# Editing a nanobody against a Bifidobacterium monooxygenase

The target is antibiotic biosynthesis monooxygenase from Bifidobacterium.

Target sequence: MQVIYATVHVKDENKTEFVRIMTELVTKSAAEPGCAGYNLLQREDDPNEFAFVEFWPTEEAHTAHCDTEHFQTLFPQACALIEGEVEGIISNVLV

Starting nanobody, numbered sequentially along the chain: EVQLVESGGGLVKPGGSLRLSCAASGFEIGLYHMAWFRQAPGKEREFVSKITVYNGKEYADSVKGRFTISRDNAKNSLYLQMNSLRAEDTAVYYCARIQYLGGRTEQIWGQGTLVTVSS

Modelled complex:
Amino acid sequence: MQVIYATVHVKDENKTEFVRIMTELVTKSAAEPGCAGYNLLQREDDPNEFAFVEFWPTEEAHTAHCDTEHFQTLFPQACALIEGEVEGIISNVLV
Amino acid sequence: EVQLVESGGGLVKPGGSLRLSCAASGFEIGLYHMAWFRQAPGKEREFVSKITVYNGKEYADSVKGRFTISRDNAKNSLYLQMNSLRAEDTAVYYCARIQYLGGRTEQIWGQGTLVTVSS
């Protein structure tokens, strides 16, 4: 089980559109047969900080996710609304 | 049409440095996991380094600490900075796009660029 955790910062003017795009991306990604979980989180004490938390049973499942139309279409749109680039940490579930 | 074109290979003495470039066309490099592989004469192609869509980086043990992978999405290019080169680094280096097709992970390859480390 591979987990991806990434934080991003989104300016006030971009938050509504960012959440709209991410809602569609999350919904379609969660419906993938290879996806074990996909959530967008908003930090309670900093509403401009968001996190992607993704659960993929295998590295192959995540590679397949990157090839989907919804990733290829929506991920660049989401990235255009964040400050900087997405910086993700990939971990294996230990316990 | 998806194309990957490597450059920057050459002859270098042990302890030297080279920077490899890979120009991508037909796709956005930031939307795929990208990798460098190498193939020494008479050997199988082997993994060198990978950069994920989330900018996570992975290195083969034999190159860790000496090689650095990077990506410039604006130039649609992947790079490999190679420092402290050794004779065993002599190989054709290939840029690769990682994809999942037909139930397995595959690579789309460039043509390769030759790196020769020789005294």

All structures and outcomes here are computed predictions, and none has been checked by experiment.

## The CDR1 and CDR3 contacts

Binder Y32 packs against target Q72 and hydrogen-bonds to it. Assess whether Y32→N damages predicted binding.

Prediction: It does; binding suffers, and the starting design remains the parent sequence, the best so far and the basis for further edits. No reliable pose emerges. Asparagine can form hydrogen bonds, but may be too short to replace the ring.

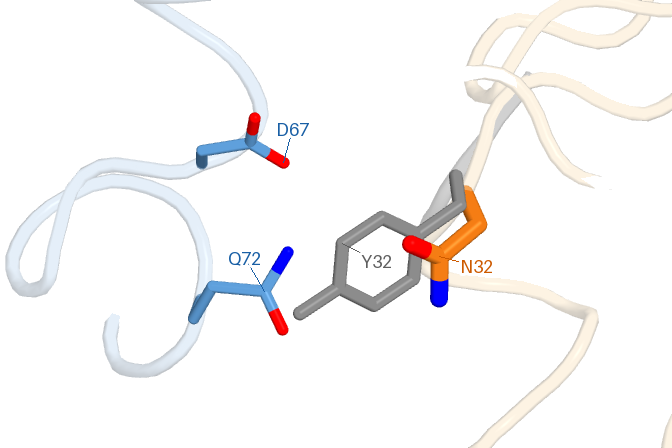
Y32→N near target D67 and Q72, with the old side chain gray, the new one orange and target residues blue. Only one of the repeated predictions is pictured each time, with dashes for its possible hydrogen bonds; only those that persist from model to model count as bonds in the text.

Binder Q99, in CDR3, only grazes target T63 and D67. Would you keep the Q99→H design or drop it?

Prediction: Either way; binding doesn't shift, so the parent sequence stays. Histidine makes the same faint contacts.

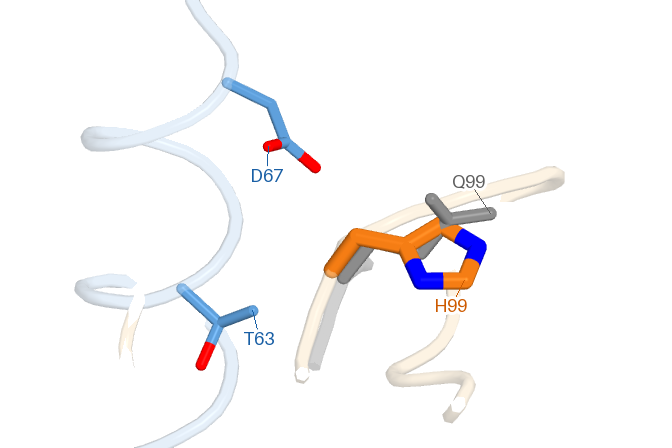
Q99→H beside target T63 and D67.

Binder Y100 rests on target E60, T63 and A64, and its backbone hydrogen-bonds to D67. Is my colleague right to expect poorer binding from Y100→H?

Prediction: No, binding is comparable, and the parent sequence stands. Histidine preserves those contacts, while binder H33 gains packing on target T63. Either ring seems to serve.

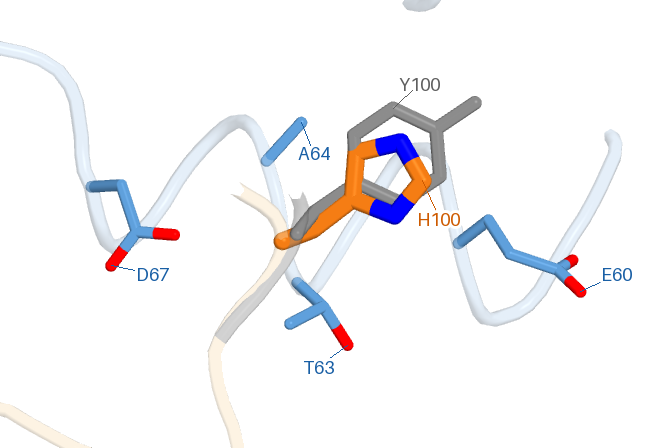
Y100→H with target E60, T63, A64 and D67.

Binder L31, in CDR1, lies against target Q72, F75 and P76, with a backbone hydrogen bond to Q72. True or false: L31→K, together with Y100→L at the CDR3 contact just described, would boost predicted affinity.

Prediction: False; affinity goes down, and both edits are dropped. The binder cannot be placed with confidence. A charge beside nonpolar residues or the loss of a ring could be responsible.

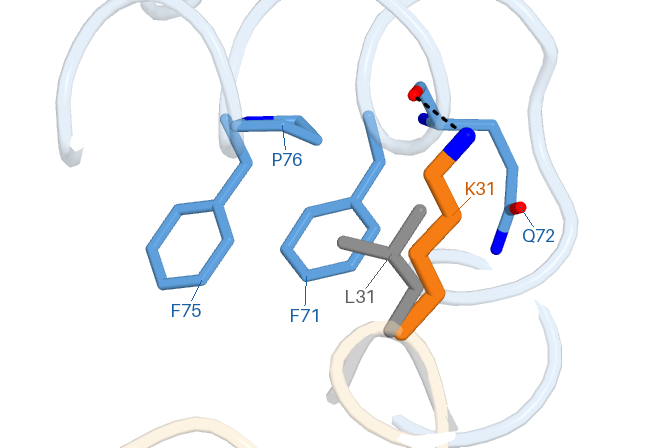
L31→K among target F71, Q72, F75 and P76.

## CDR2 and neighboring CDR1

Binder Y54 nestles among target I4, E54, H62, F75, V86 and G88, hydrogen-bonding to E54 and, backbone to backbone, to G88. Assess whether Y54→H damages predicted binding.

Prediction: It doesn't; binding improves, and this design becomes the parent sequence. Histidine retains both hydrogen bonds while giving up packing on target H62 and G88. A smaller polar ring may fit more comfortably beside the glutamate, though the contacts alone don't explain the gain.

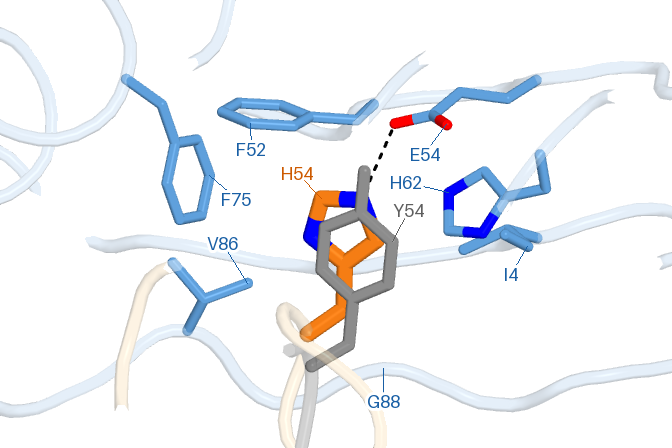
Y54→H among target I4, F52, E54, H62, F75, V86 and G88.

Binder V53 contacts target C66 and F71, while binder N55 hydrogen-bonds to target E85 and the V86 backbone. Would you keep or drop a design with V53→G and N55→K?

Prediction: Drop it; binding suffers badly. There is no dependable pose to inspect. Glycine presumably sacrifices hydrophobic packing, and lysine may be too long for asparagine's hydrogen bonds, but the two effects cannot be separated.

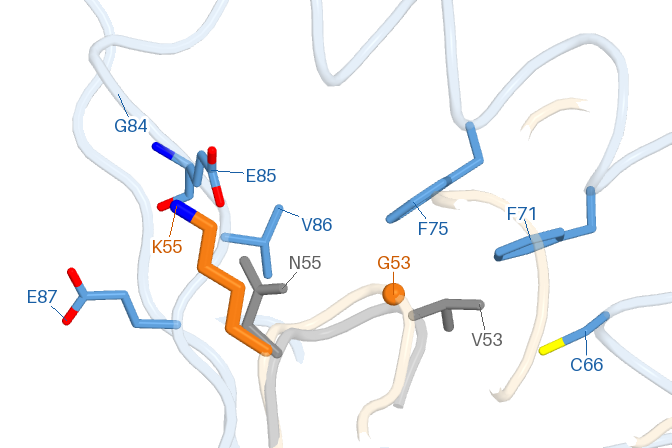
V53→G and N55→K, laid onto the earlier pose, near target C66, F71, E85 and V86.

Binder L31 now packs against target Q72 and P76, and binder G56 brushes target G88. My colleague expects L31→S with G56→R to bind more poorly than the parent sequence. Do you agree?

Prediction: Yes, binding is far weaker, and neither edit is kept. The pose is uncertain. Serine offers little nonpolar surface, and arginine may crowd the target strand.

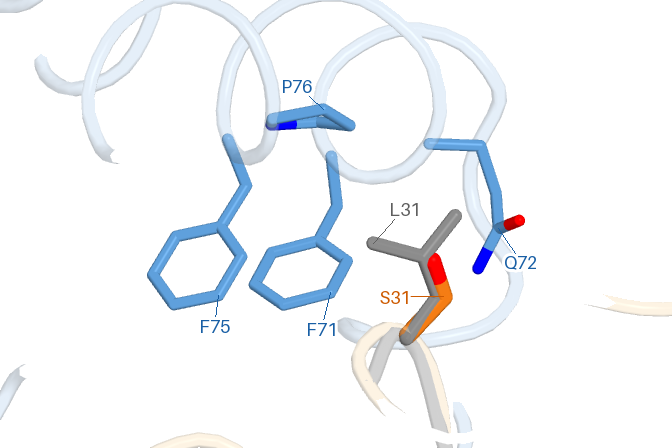
L31→S, laid onto the earlier pose, near target F71, Q72, F75 and P76.

Binder K50 forms a salt bridge with target E59. True or false: K50→Y would raise predicted affinity.

Prediction: False; affinity falls sharply, so lysine stays. No convincing pose is found. Neutral tyrosine cannot supply the countercharge, which suggests that the salt bridge anchors the interface.

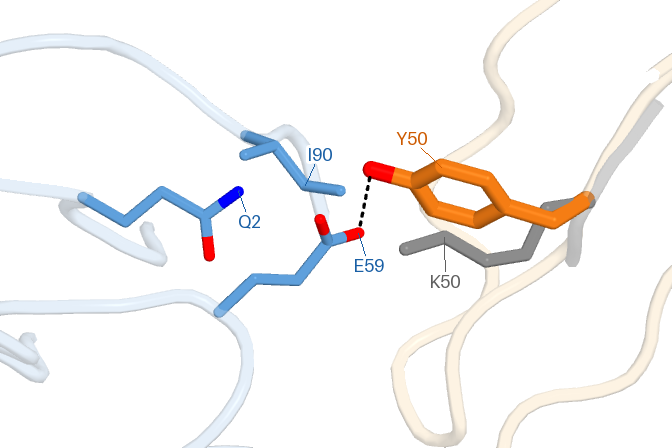
K50→Y near target Q2, E59 and I90.

Binder G30 skims target F75, and binder N55 bonds to target E85 and V86. Assess whether G30→I with N55→S harms predicted binding.

Prediction: It doesn't; binding is stable, and the parent sequence is unchanged. Isoleucine reaches target C79. Serine keeps the bond to the target's V86 backbone and packs against E87, but loses the E85 bond. Target Q72 also loses its bond to binder L31 and its packing with Y32. Gains and losses may cancel.

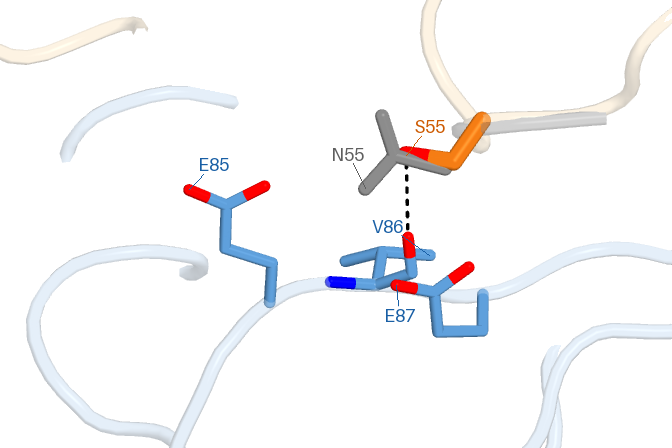
N55→S beside target E85, V86 and E87.

## CDR3 and the acidic helix

Binder Q99 still makes only glancing contact with target T63 and D67. Would you keep Q99→T or drop it?

Prediction: Keep it; binding improves, and the edit joins H54 in the parent sequence. Threonine hydrogen-bonds to target D67, binder Y100 gains packing there, and the backbone of binder T105 bonds to target E60. A hydroxyl on a short side chain probably suits the aspartate and helps seat the loop.

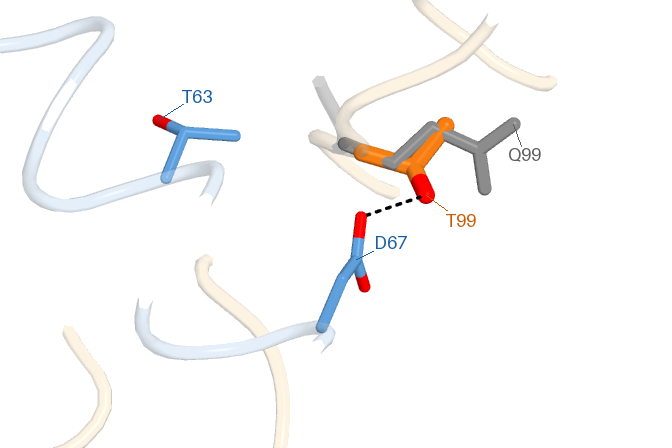
Q99→T beside target T63 and D67.

Binder I98 scarcely reaches target T63. Is it true, as my colleague thinks, that I98→T weakens predicted binding?

Prediction: Yes, your colleague is right, and isoleucine stays. Threonine touches target T63 just as lightly, but binder Y100 loses its packing on target D67. Isoleucine may support the loop's shape.

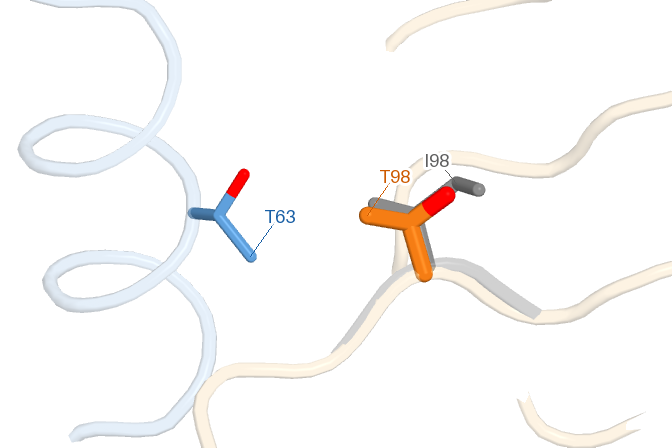
I98→T next to target T63.

Binder K50 pairs with target E59, and binder Y100 now covers target E60, T63, A64 and D67. True or false: K50→Y with Y100→N would boost predicted affinity.

Prediction: False; affinity drops steeply, and the design is discarded. Binder Y50 finds no stable partner, and N100 packs only against target E59. In the altered pose, binder Y32, H54 and T99 gain contacts with target D67, A6 and T63 respectively, while contacts with target Q72 and H62 are lost. K50→Y was very damaging alone, so the share due to Y100→N is unknown.

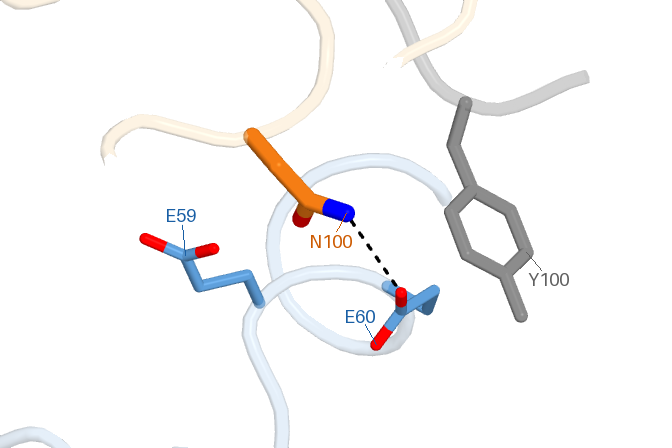
Y100→N near target E59 and E60, with the old binder laid onto the new pose.

## CDR1 and CDR2 across helix and strand

Binder L31 leans on target Q72 and P76, while binder T52 lightly touches target I90. Assess whether L31→A with T52→N damages predicted binding.

Prediction: It does; binding suffers, and the parent sequence stands. Alanine keeps the backbone bond to target Q72 but loses leucine's packing. Asparagine still only grazes target I90, and binder H54 gains contact with target A6. The lost packing is the likelier cause, though neither edit is tested alone.

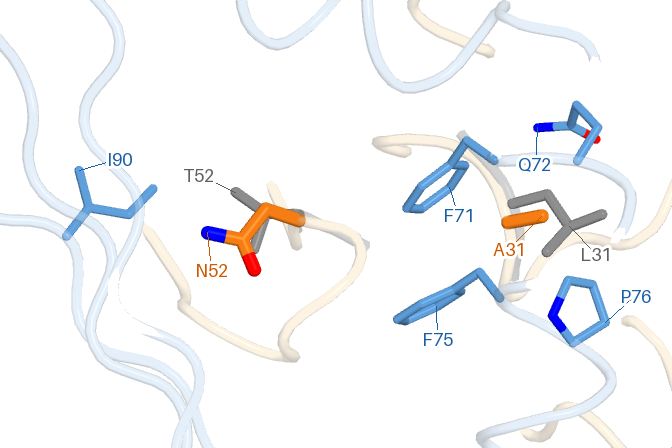
L31→A and T52→N with target F71, Q72, F75, P76 and I90.

Binder T52 thus retains its slight contact with target I90. Would you keep or drop T52→Y?

Prediction: Either way; binding doesn't shift, and threonine remains. Tyrosine hydrogen-bonds to target E59 and packs against E59 and I90, while binder H54 picks up target A6 and F75. Why these added contacts bring no benefit is unclear.

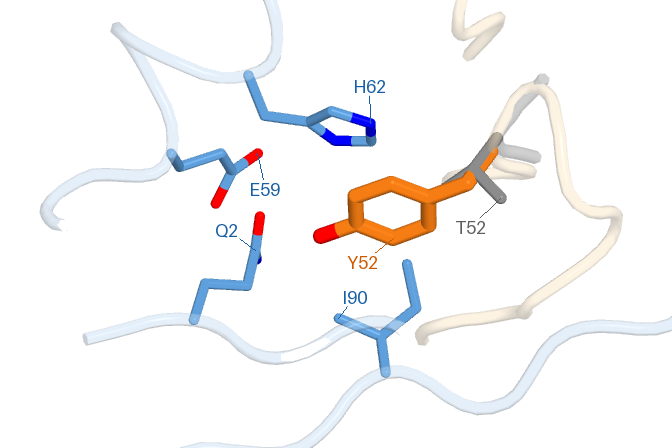
T52→Y among target Q2, E59, H62 and I90.

Binder Y32 sits against target Q72. My colleague expects Y32→L to bind more poorly than the parent sequence. What is your opinion?

Prediction: Your colleague is right; binding is much weaker, so tyrosine stays. Leucine hardly reaches target D67 and Q72. Binder H33 and H54 gain packing on target T63 and A6, but CDR3 loses packing on target D67 and hydrogen bonds to E60. With asparagine also unfavorable, this position seems to need tyrosine's reach or flat ring.

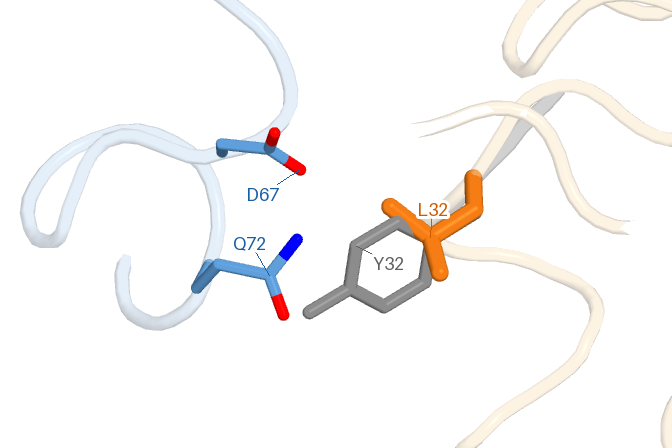
Y32→L near target D67 and Q72.

Binder G30 and G56 only brush target F75 and G88, respectively. True or false: G30→F with G56→A would boost predicted affinity.

Prediction: True, affinity goes up, and both edits enter the parent sequence. Phenylalanine lies against target F75, P76 and C79, alanine meets target I89 and I90, and binder H54 gains target A6. Both edits plausibly bury nonpolar surface, so neither earns sole credit.

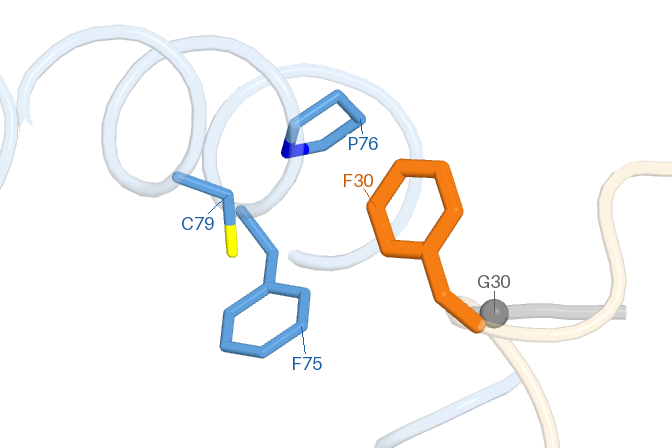
G30→F beside target F75, P76 and C79.

## The whole interface

The best design carries G30→F, Y54→H, G56→A and Q99→T. It is predicted to bind far better than the start, with a confidently modelled interface.

Final sequence: EVQLVESGGGLVKPGGSLRLSCAASGFEIFLYHMAWFRQAPGKEREFVSKITVHNAKEYADSVKGRFTISRDNAKNSLYLQMNSLRAEDTAVYYCARITYLGGRTEQIWGQGTLVTVSS

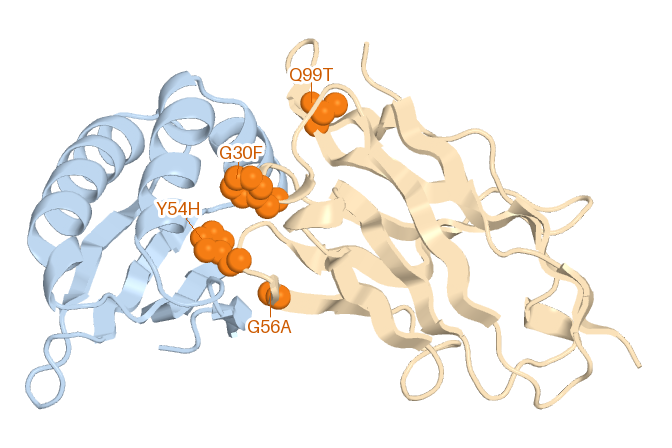
The final complex, with the target pale blue, the binder pale orange and side chains that differ from the start as orange spheres.

In CDR1, the predictions favor large nonpolar or aromatic side chains, F30, L31 and Y32, against the target helix from Q72 to C79, with binder H33 bonding to target H62.

In CDR2, they favor a positive K50 opposite target E59 and histidine at 54 beside target E54. Binder V53 and A56 supply compact packing and N55 supplies hydrogen bonds, although the evidence for these, as for positions 30 and 31, comes from paired edits. Binder E58 lies near target E59, a possible repulsion left untested.

In CDR3, they favor isoleucine at 98, threonine at 99 to engage target D67, and either tyrosine or histidine at 100.

They argue against giving up the salt bridge, the ring at 32 or the nonpolar bulk at 98. More tentatively, they discourage small or charged residues at 31, glycine at 53, and long, positive side chains at 55 and 56.